A phenylalanine in a helix flanked by arginines and a lysine marks one end of the binding site on this Tim44-like domain-containing protein from Sordariomycetes. The site also includes a largely nonpolar helix near the target's N-terminus. The binder is a 67-residue minibinder with two helices joined by a loop. All structures and binding outcomes here come from computational prediction, not from measurement.

Target sequence: MSRISPLFRQRLILAAKVTAGVSITGAASFHLVTRKCYFEPFGPENGRSLYEHPLLKQINPWNKPGSADSCVREVPFDKLDKVLLEDAKNGGTKLVERFIAGMWGGFGYGIQRRIMTFFKNEANKNDLWKKKDLLASTYEPGTYFTNHFIVLSKTTTCITMRGCFDPHQSSPSPMEVDNLVEVRAELDEVRQVAVLKLQVITFDGRKEASEKEDPFGGVGGWLHRRYSTLLVESGARNCLK

Starting binder: DESKIEKVLIAAFKFYFAFFELLKAVKKYLKNEKNGKATDEDEEEIEKALDKFMKAYEELVEAVKEL

Computed backbone of the complex, before any changes:
């Protein structure tokens, strides 16, 4: 009969206590960092640009229900980079470009960006992979990054993407975990704030998809929404003075 | 700054990865002990995972201090 020594047992108990303390402290810190982000109601009635997107019929042909969220961060004009504010007032693209660049090239995407490098290959070698390239990109239609996203369209205030693994398809086809994503940066002149949004619909595009619906409405959905707040905060900070 | 936040997030990820590897080693030992098949190699695996966990914790603390 093998017995763990008292000292060894104490080390295991310490590991459990340390992990609990880190988890509590980390959750509080995460909440503080992301406290300015909030979610607004989002669905077919107010997300028409995504729900009526032409690609959706190709990649969700069975119109399977999914999840949807819209994560919002507002930045007062007096805290916004003056160059970005003036450009946006004049119908330019610099604000939305800076917001999306901070989202994917900032601290929020750092872990996922590094994980995706394990899937780098000849077909996706020209994706935007490095922090520097993600920060410098203007995210023009046809831009691929980290073997996870393809930019579909861009206006002065909105950049639309498909998110899936792997977006390098000769013809867009249904996938079990698929996303249409819009990044928005719009000015509210009355309230004097920039309204920065990450809007996502997530769905299973295959008819004989998993035996169980993957509920982004459960723990997975809660985690996805927490991740969205981190991404949006990362993007918003790239737009500040 | 933002790069220091990223370093803390990465260190936290590595910390939890090390913790789950520790849990996996402990679970394996307990399963084998229940069946009378626990080995010295199973105990050594826990010890190695515990050492890696403590190192990952120290690195997380250091990253937080630079914040």
């Amino acid at each position: 009969m093998s017995r763990i020594s008292p000292l060894f047992r104490q080390r295991l108990i310490l590991a459990a206590k340390v992990t609990a303390g880190v988890s509590i402290t980390g959750a509080a810190s995460f909440h503080l960092v992301t406290r300015k982000c909030y979610f607004e109601p989002f669905g077919p009635e107010n997300g028409r640009s995504l729900y009526e997107h032409p690609l959706l019929k190709q990649i969700n042909p069975w119109n399977k229900p999914g999840s949807a969220d819209s994560c919002v961060r507002e930045v007062p004009f007096d805290k916004l980079d003056k160059v970005l504010l003036e450009d946006a007032k004049n119908g330019g693209t610099k604000l939305v470009e800076r917001f999306i660049a901070g989202m994917w090239g900032g601290f929020g995407y750092g872990i996922q960006r590094r994980i995706m490098t394990f899937f780098k290959n000849e077909a996706n070698k020209n994706d935007l992979w490095k922090k520097k390239d993600l920060l410098a990109s203007t995210y023009e239609p046809g831009t691929y990054f980290t073997n996870h996203f393809i930019v579909l369209s861009k206006t002065t205030t909105c950049i639309t993407m498909r998110g899936c693994f792997d977006p390098h398809q000769s013809s867009p086809s249904p996938m079990e975990v698929d996303n249409l994503v819009e990044v928005r940066a719009e000015l509210d002149e009355v309230r004097q704030v920039a309204v920065l949004k990450l809007q996502v619909i997530t769905f299973d595009g295959r008819k004989e998809a998993s035996e169980k619906e993957d509920p982004f409405g459960g723990v997975g959905g809660w985690l996805h929404r927490r991740y969205s707040t981190l991404l949006v905060e990362s993007g918003a900070r790239n737009c500040l003075k | 700054d933002e790069s220091k936040i990223e370093k803390v997030l990465i260190a936290a990820f590595k910390f939890y990865f090390a913790f789950f590897e520790l849990l996996k080693a402990v679970k394996k030992y307990l399963k084998n002990e229940k069946n009378g098949k626990a080995t010295d190699e199973d105990e050594e695996e826990i010890e190695k995972a515990l050492d890696k966990f403590m190192k990952a914790y120290e690195e997380l603390v250091e990253a937080v201090k630079e914040l």

The binder's first helix begins against that phenylalanine, target F107, while binder E6 forms salt bridges with target R113, R114 and K131. The rest of this helix and the second one lie along the target's N-terminal segment, from I4 to S23.

## Design 1: position 5

With I to M at position 5, in the first helix, the design ranks level with the start. Methionine packs against target F107 just as isoleucine does, suggesting that either greasy chain suits the ring. Isoleucine stays.

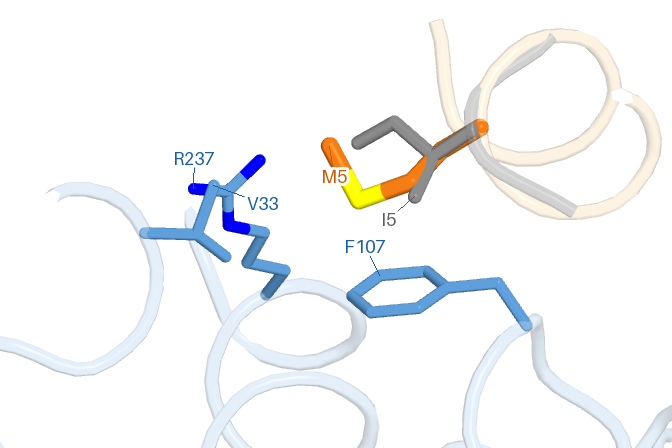
I to M at position 5 near target V33, F107 and R237, with the old side chain gray, the new one orange and target residues blue. Throughout, dashed lines are the polar contacts of just the one model drawn; some don't hold up in repeat predictions, and the text doesn't count them.

## Design 2: positions 19, 29, 33 and 50

The substitutions are F to I at position 19, Y to E at 29, E to Y at 33 and L to M at 50. The design ranks far lower than the start and is dropped. Originally, binder F19 rests on target T19, Y29 on I4, and L50 on F8, R11 and L12, while E33 grazes target S2. The variant has no reliable pose, so the responsible change cannot be identified.

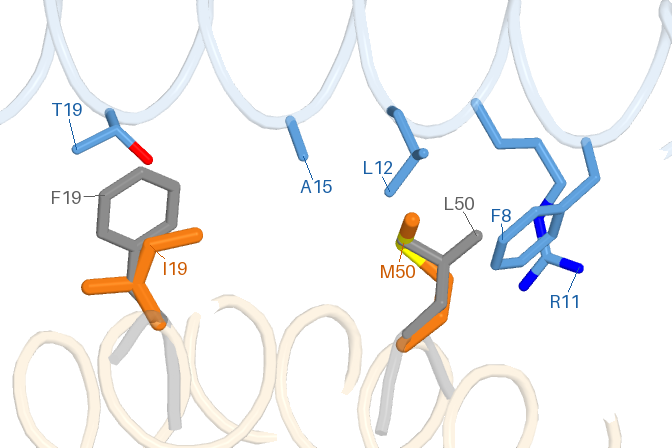
L to M at position 50 and F to I at 19, with target F8, R11, L12, A15 and T19.

## Design 3: position 2

The predicted effect of E to L at position 2, at the start of the first helix, is negative. Leucine keeps glutamate's packing on target F107 and also reaches R237. Removing an acid beside an arginine may be unfavorable, but the contacts alone do not explain the loss. Glutamate remains.

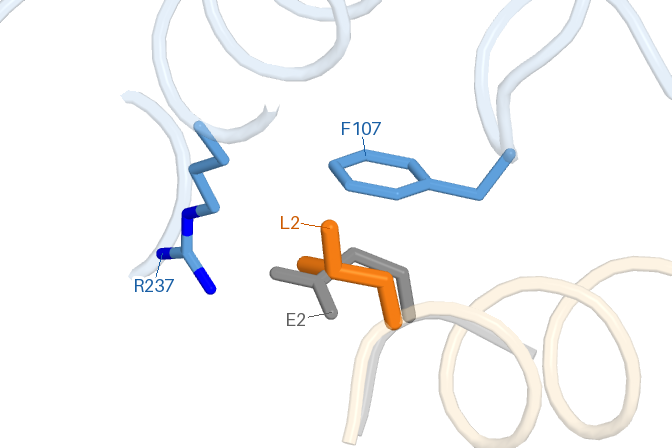
E to L at position 2, with target F107 and R237.

## Design 4: position 16

Changing Y to N at position 16, in the first helix, ranks far lower than the start, with no dependable placement. The tyrosine packs on target V22 and hydrogen bonds to the side chain and backbone of target S23. Asparagine can also hydrogen bond, but probably lacks the reach and nonpolar surface to do both jobs. Tyrosine is retained.

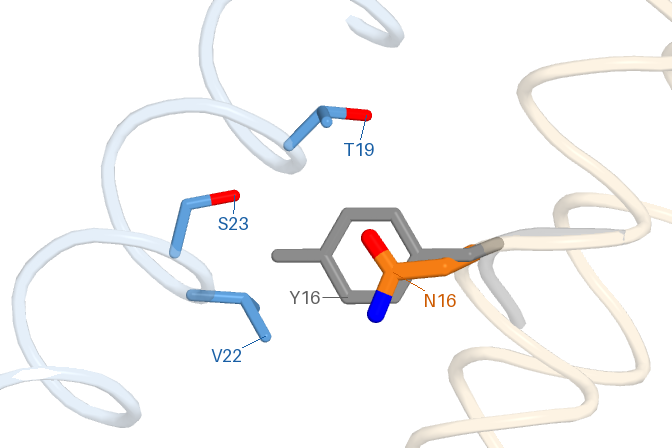
Y to N at position 16, with target T19, V22 and S23.

## Design 5: positions 13, 15, 19 and 50

This design combines F to I at position 13, F to H at 15, F to A at 19 and L to F at 50. The predicted effect is strongly negative, and none is kept. In the start, binder F13 covers target I111 and I115, and binder F15 covers target V18, T19 and V22. Replacing the first helix's rings may strip away nonpolar packing, and a ring at 50 may crowd target F8, but no trustworthy pose emerges to check either idea.

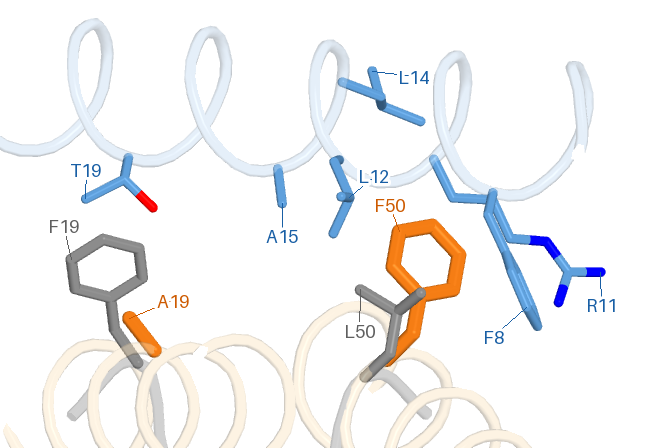
L to F at position 50 and F to A at 19, with target F8, R11, L12, A15 and T19.

## Design 6: positions 15, 19, 43 and 50

Together, F to L at position 15, F to W at 19, E to D at 43 and L to H at 50 rank far below the start and are discarded. Binder E43 only brushes target F8, whereas the other replaced residues pack firmly on the target's N-terminal helix. Polar histidine may suit target F8 and L12 poorly, though the placement is too uncertain to assign blame.

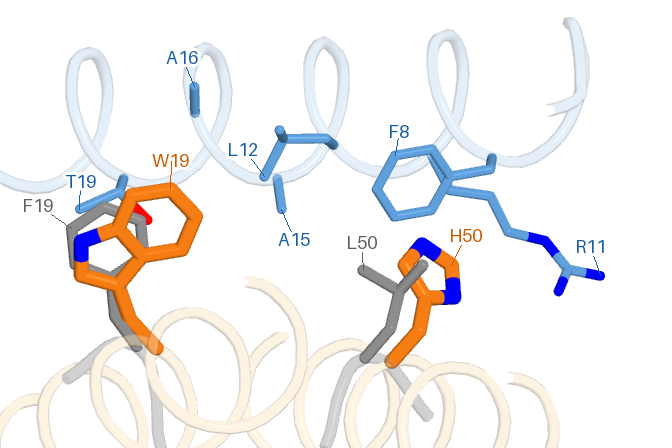
F to W at position 19 and L to H at 50, with target F8, R11, L12, A15 and T19.

## Design 7: position 43

With E to L at position 43, early in the second helix, the design ranks higher and becomes the best so far. Glutamate grazes target F8; leucine lightly touches R3 and I4 as well. Binder Y16 also gains packing on target S23. An uncharged chain plausibly sits better beside target I4 and F8, although such faint contacts explain the gain only partly.

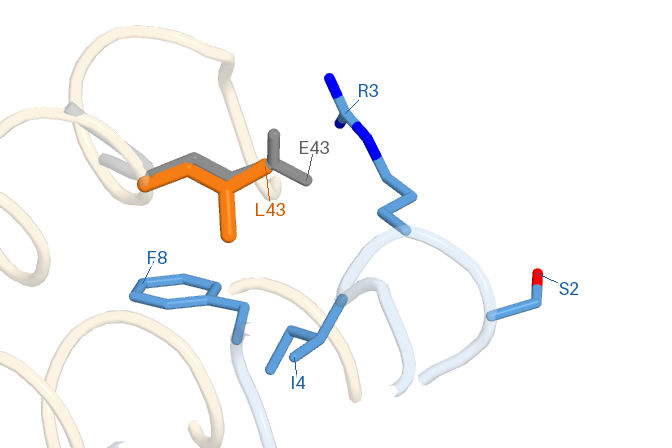
E to L at position 43, with target S2, R3, I4 and F8.

## Design 8: position 29

On its own, Y to E at position 29, late in the first helix, has a neutral predicted effect. Tyrosine's packing on target I4 gives way to glancing contact with R3 and I4. Meanwhile, binder V26 settles on target L12, A38 packs on R3, and the backbone of binder T39 hydrogen bonds to R3, perhaps compensating. Design 7 stays ahead by default.

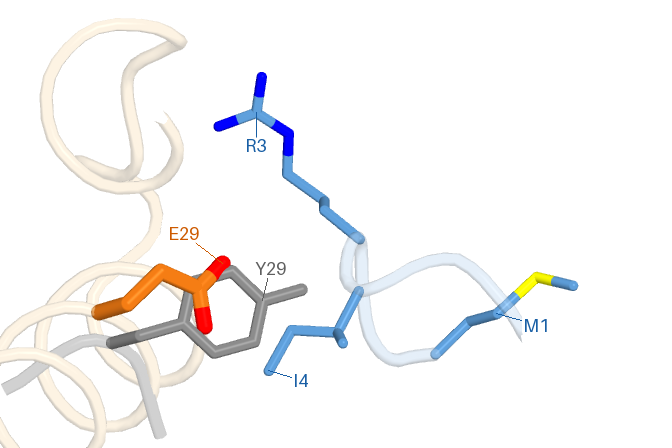
Y to E at position 29, with target M1, R3 and I4.

## Design 9: position 54

The predicted effect of M to F at position 54, in the second helix, is positive. Methionine hardly reaches target R11, but phenylalanine packs on target L14 and A15, and neighboring binder F53 gains contact with V18. The broad ring appears to cover nonpolar surface that was underused. This is now the best design so far, carrying L43 and F54.

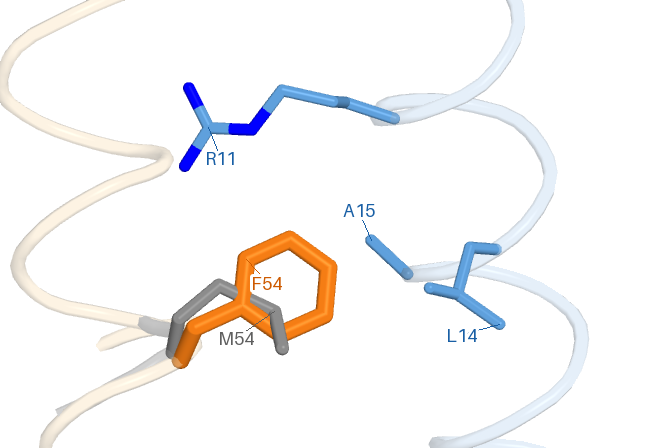
M to F at position 54, with target R11, L14 and A15.

## Design 10: positions 13, 39, 47 and 53

The substitutions are F to R at position 13, T to H at 39, E to G at 47 and F to N at 53. The result ranks far lower than design 9, has no credible pose and is set aside. Binder T39, in the loop, and E47 had only marginal contacts. Arginine at 13 would bring charge to target I111, near R114, and asparagine at 53 removes a ring from target A15 and V18. Either could contribute, as could glycine weakening the second helix.

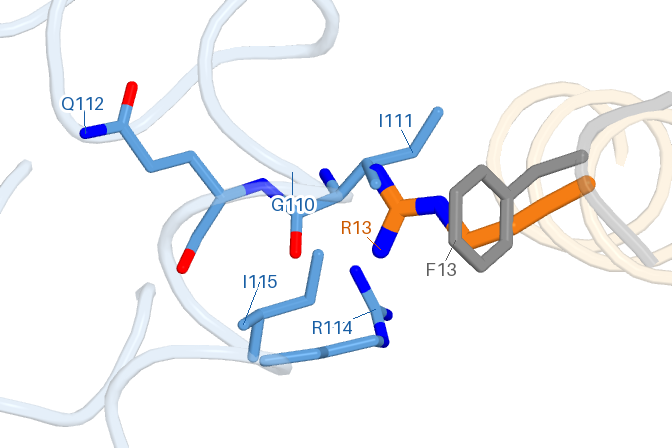
F to R at position 13, laid onto the earlier design's pose, with target G110, I111, R114 and I115.

## Design 11: positions 2, 10, 46 and 53

Here E to S at position 2, I to V at 10, I to A at 46 and F to Y at 53 are combined. The design ranks higher than design 9, and all four substitutions pass into the best design so far.

Binder S2 trades packing on target F107 and R237 for a hydrogen bond to the F107 backbone. Binder V10 still packs on target R114, while A46 gives up most of its predecessor's contact with F8. Binder Y53 keeps a ring on target A15, loses the packing on V18, and hydrogen bonds to the T19 side chain and the backbones of A15 and T19. Elsewhere, binder V26 gains packing on target L12, and A38 loses a backbone hydrogen bond to R3. The new hydroxyl groups may supply the benefit, but no substitution is isolated.

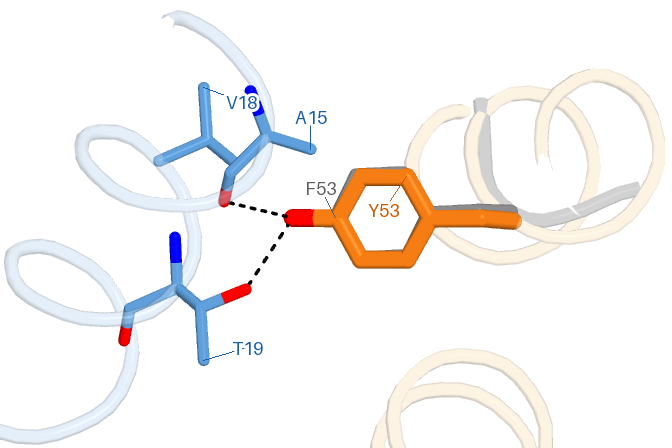
F to Y at position 53, with target A15, V18 and T19.

## Design 12: position 48

Substituting K to R at position 48, in the second helix, leaves the ranking essentially unchanged. Neither basic side chain contacts the target consistently, which probably explains the indifference. Binder E33 and L43 gain packing on target S2 and R3, respectively, without evident benefit. Lysine is kept.

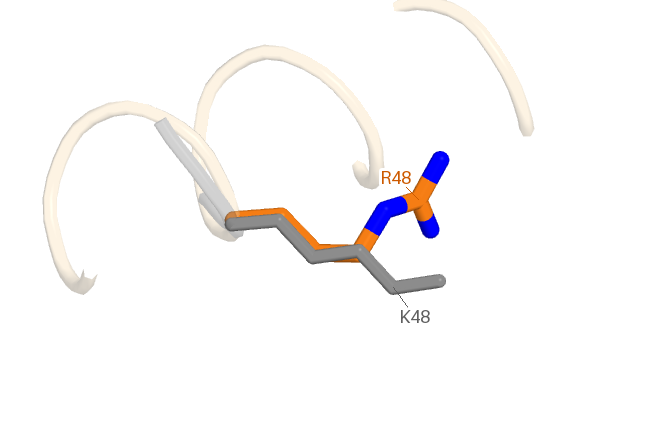
K to R at position 48, with no target residue close enough to be drawn.

## Design 13: positions 19, 33, 39 and 53

For F to S at position 19, E to D at 33, T to W at 39 and Y to T at 53, the predicted effect is strongly negative. Binder S19 only skims target T19, and T53 loses the tyrosine's packing and hydrogen bonds. Binder D33 hydrogen bonds to the backbone of target M1, while W39 finds no stable partner. Withdrawing both rings from around target T19 is a likely cause, so far as a combined change can show. Design 11 stands.

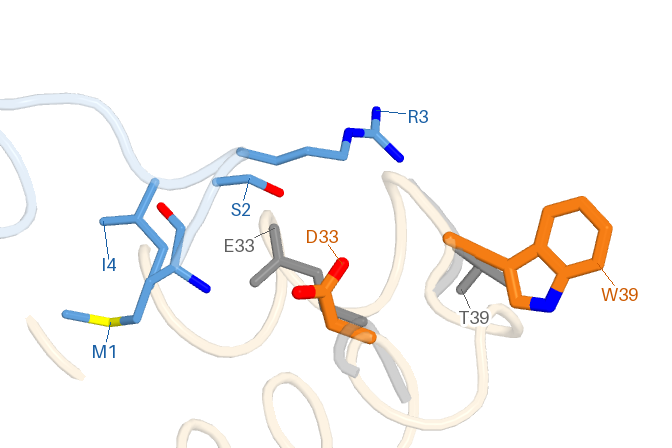
E to D at position 33 and T to W at 39, with target M1, S2, R3 and I4.

## Design 14: positions 15, 29, 50 and 53

A design with F to N at position 15, Y to F at 29, L to M at 50 and Y to K at 53 ranks far lower than design 11 and is not adopted. Binder N15 holds target V22 but releases V18 and T19. Binder F29 stays on target I4 but loses the hydrogen bond to the target's S2 backbone, and M50 preserves leucine's contacts. Binder K53 still meets target A15 and T19, without the backbone hydrogen bonds.

The pose also shifts. Binder S2 and I5 leave target F107, while I5 and L9 pick up target S29 and F30, and E6 pairs with R237. Weaker packing mid-interface may let the binder slide.

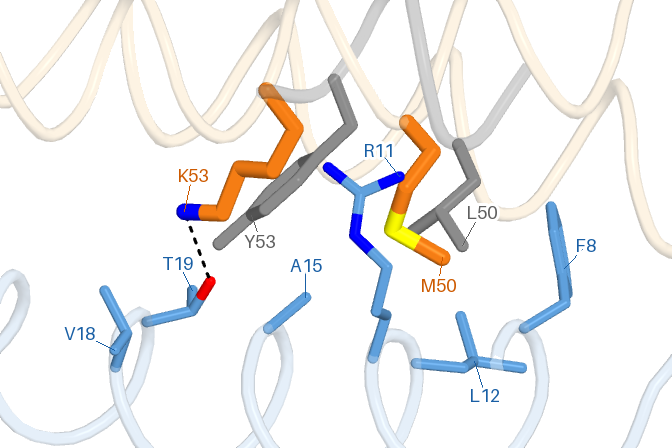
L to M at position 50 and Y to K at 53, with target F8, R11, L12, A15, V18 and T19.

## Design 15: position 5

The predicted effect of I to V at position 5 is neutral. Valine packs on target F107, as isoleucine and methionine do, so this position seems to accept nonpolar chains of varied length. Design 11 continues unchanged.

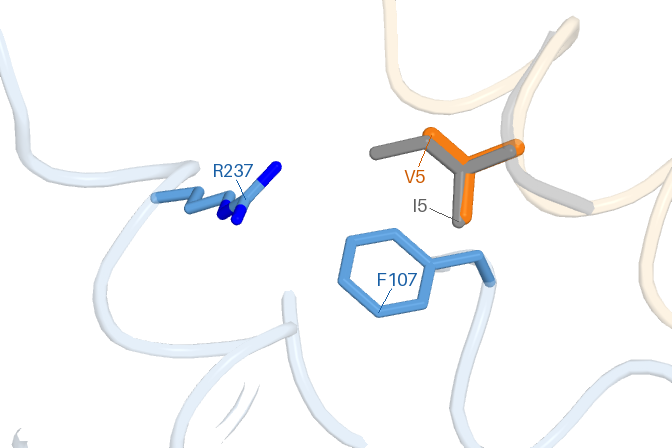
I to V at position 5, with target F107 and R237.

## Design 16: positions 15, 53, 54 and 57

With F to S at position 15, Y to T at 53, F to Y at 54 and Y to W at 57, the design ranks lower than design 11 and is dropped. Binder S15 and T53 both lose steady contact. Binder Y54 keeps target R11 and L14, adding a hydrogen bond to the R11 backbone but losing A15. Binder W57 covers target A15 and V18 instead of V18 and V22. Binder Y16 and F19 gain packing, while L50 loses target L12. The larger rings and rearranged neighbors may partly offset the two truncations.

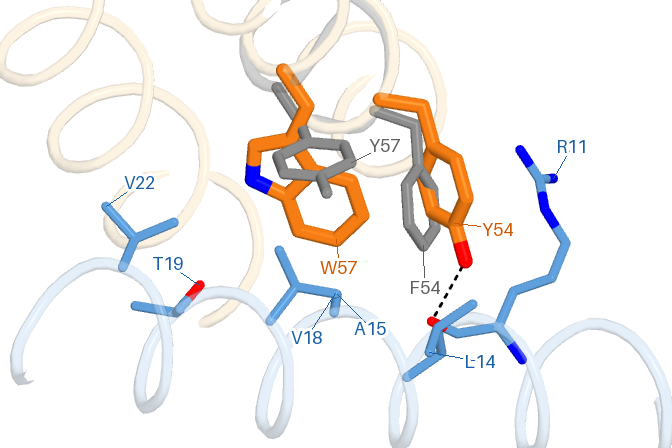
F to Y at position 54 and Y to W at 57, with target R11, L14, A15, V18 and V22.

## Design 17: positions 6, 9, 22 and 43

The combination of E to Y at position 6, L to A at 9, L to M at 22 and L to Y at 43 ranks far lower than design 11. Binder Y6 packs on target R114 but cannot form glutamate's salt bridges. Binder A9 touches target I111 instead of F107 and L230, and binder S2, I5 and V10 lose their contacts too. Binder M22 remains on target L12, while Y43 packs on I4 and F8 and hydrogen bonds to the backbone of target S5. The losses cluster around target F107, pointing to positions 6 and 9 without separating them. None is kept.

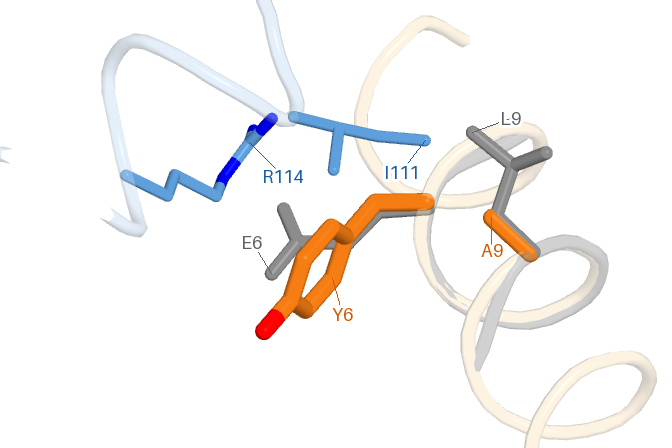
E to Y at position 6 and L to A at 9, with the old binder laid onto the new pose beside target I111 and R114.

## What the target wants

Design 11 is the best overall, ranking far higher than the start, with a confidently predicted interface. It differs by S2, V10, L43, A46, Y53 and F54.

Final binder: DSSKIEKVLVAAFKFYFAFFELLKAVKKYLKNEKNGKATDEDLEEAEKALDKYFKAYEELVEAVKEL

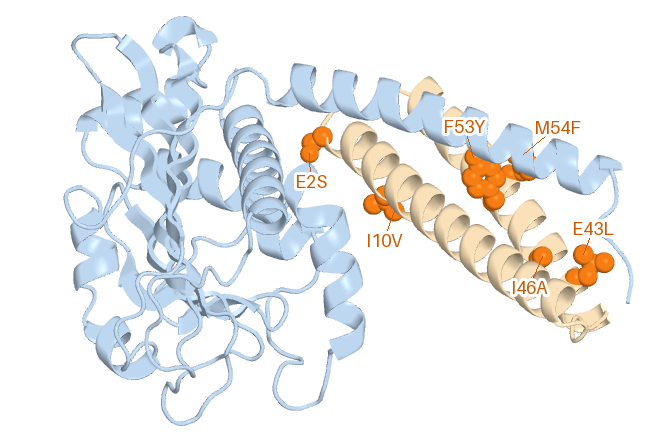
The final complex, with the target pale blue, the binder pale orange and side chains that differ from the start as orange spheres.

Around target F107, the predictions favor nonpolar side chains at binder positions 5 and 9, an acid at 6 facing target R113, R114 and K131, and a ring at 13 against target I111. Position 5 tolerates variation, whereas leucine at 2 is disfavored.

Along the target's N-terminal helix, they favor aromatic packing from binder positions 15, 19, 54 and 57, and tyrosines at 16 and 53 that both pack and hydrogen bond. Nearer the terminus, the favored design has leucines at 43 and 50, with D51 pairing with target R11. Single substitutions support Y16, L43 and F54 most directly; the other preferences rest on contacts and combined changes.

The predictions argue chiefly against replacing the central rings with small or polar side chains, and against giving up the charge and packing at positions 6 and 9 together.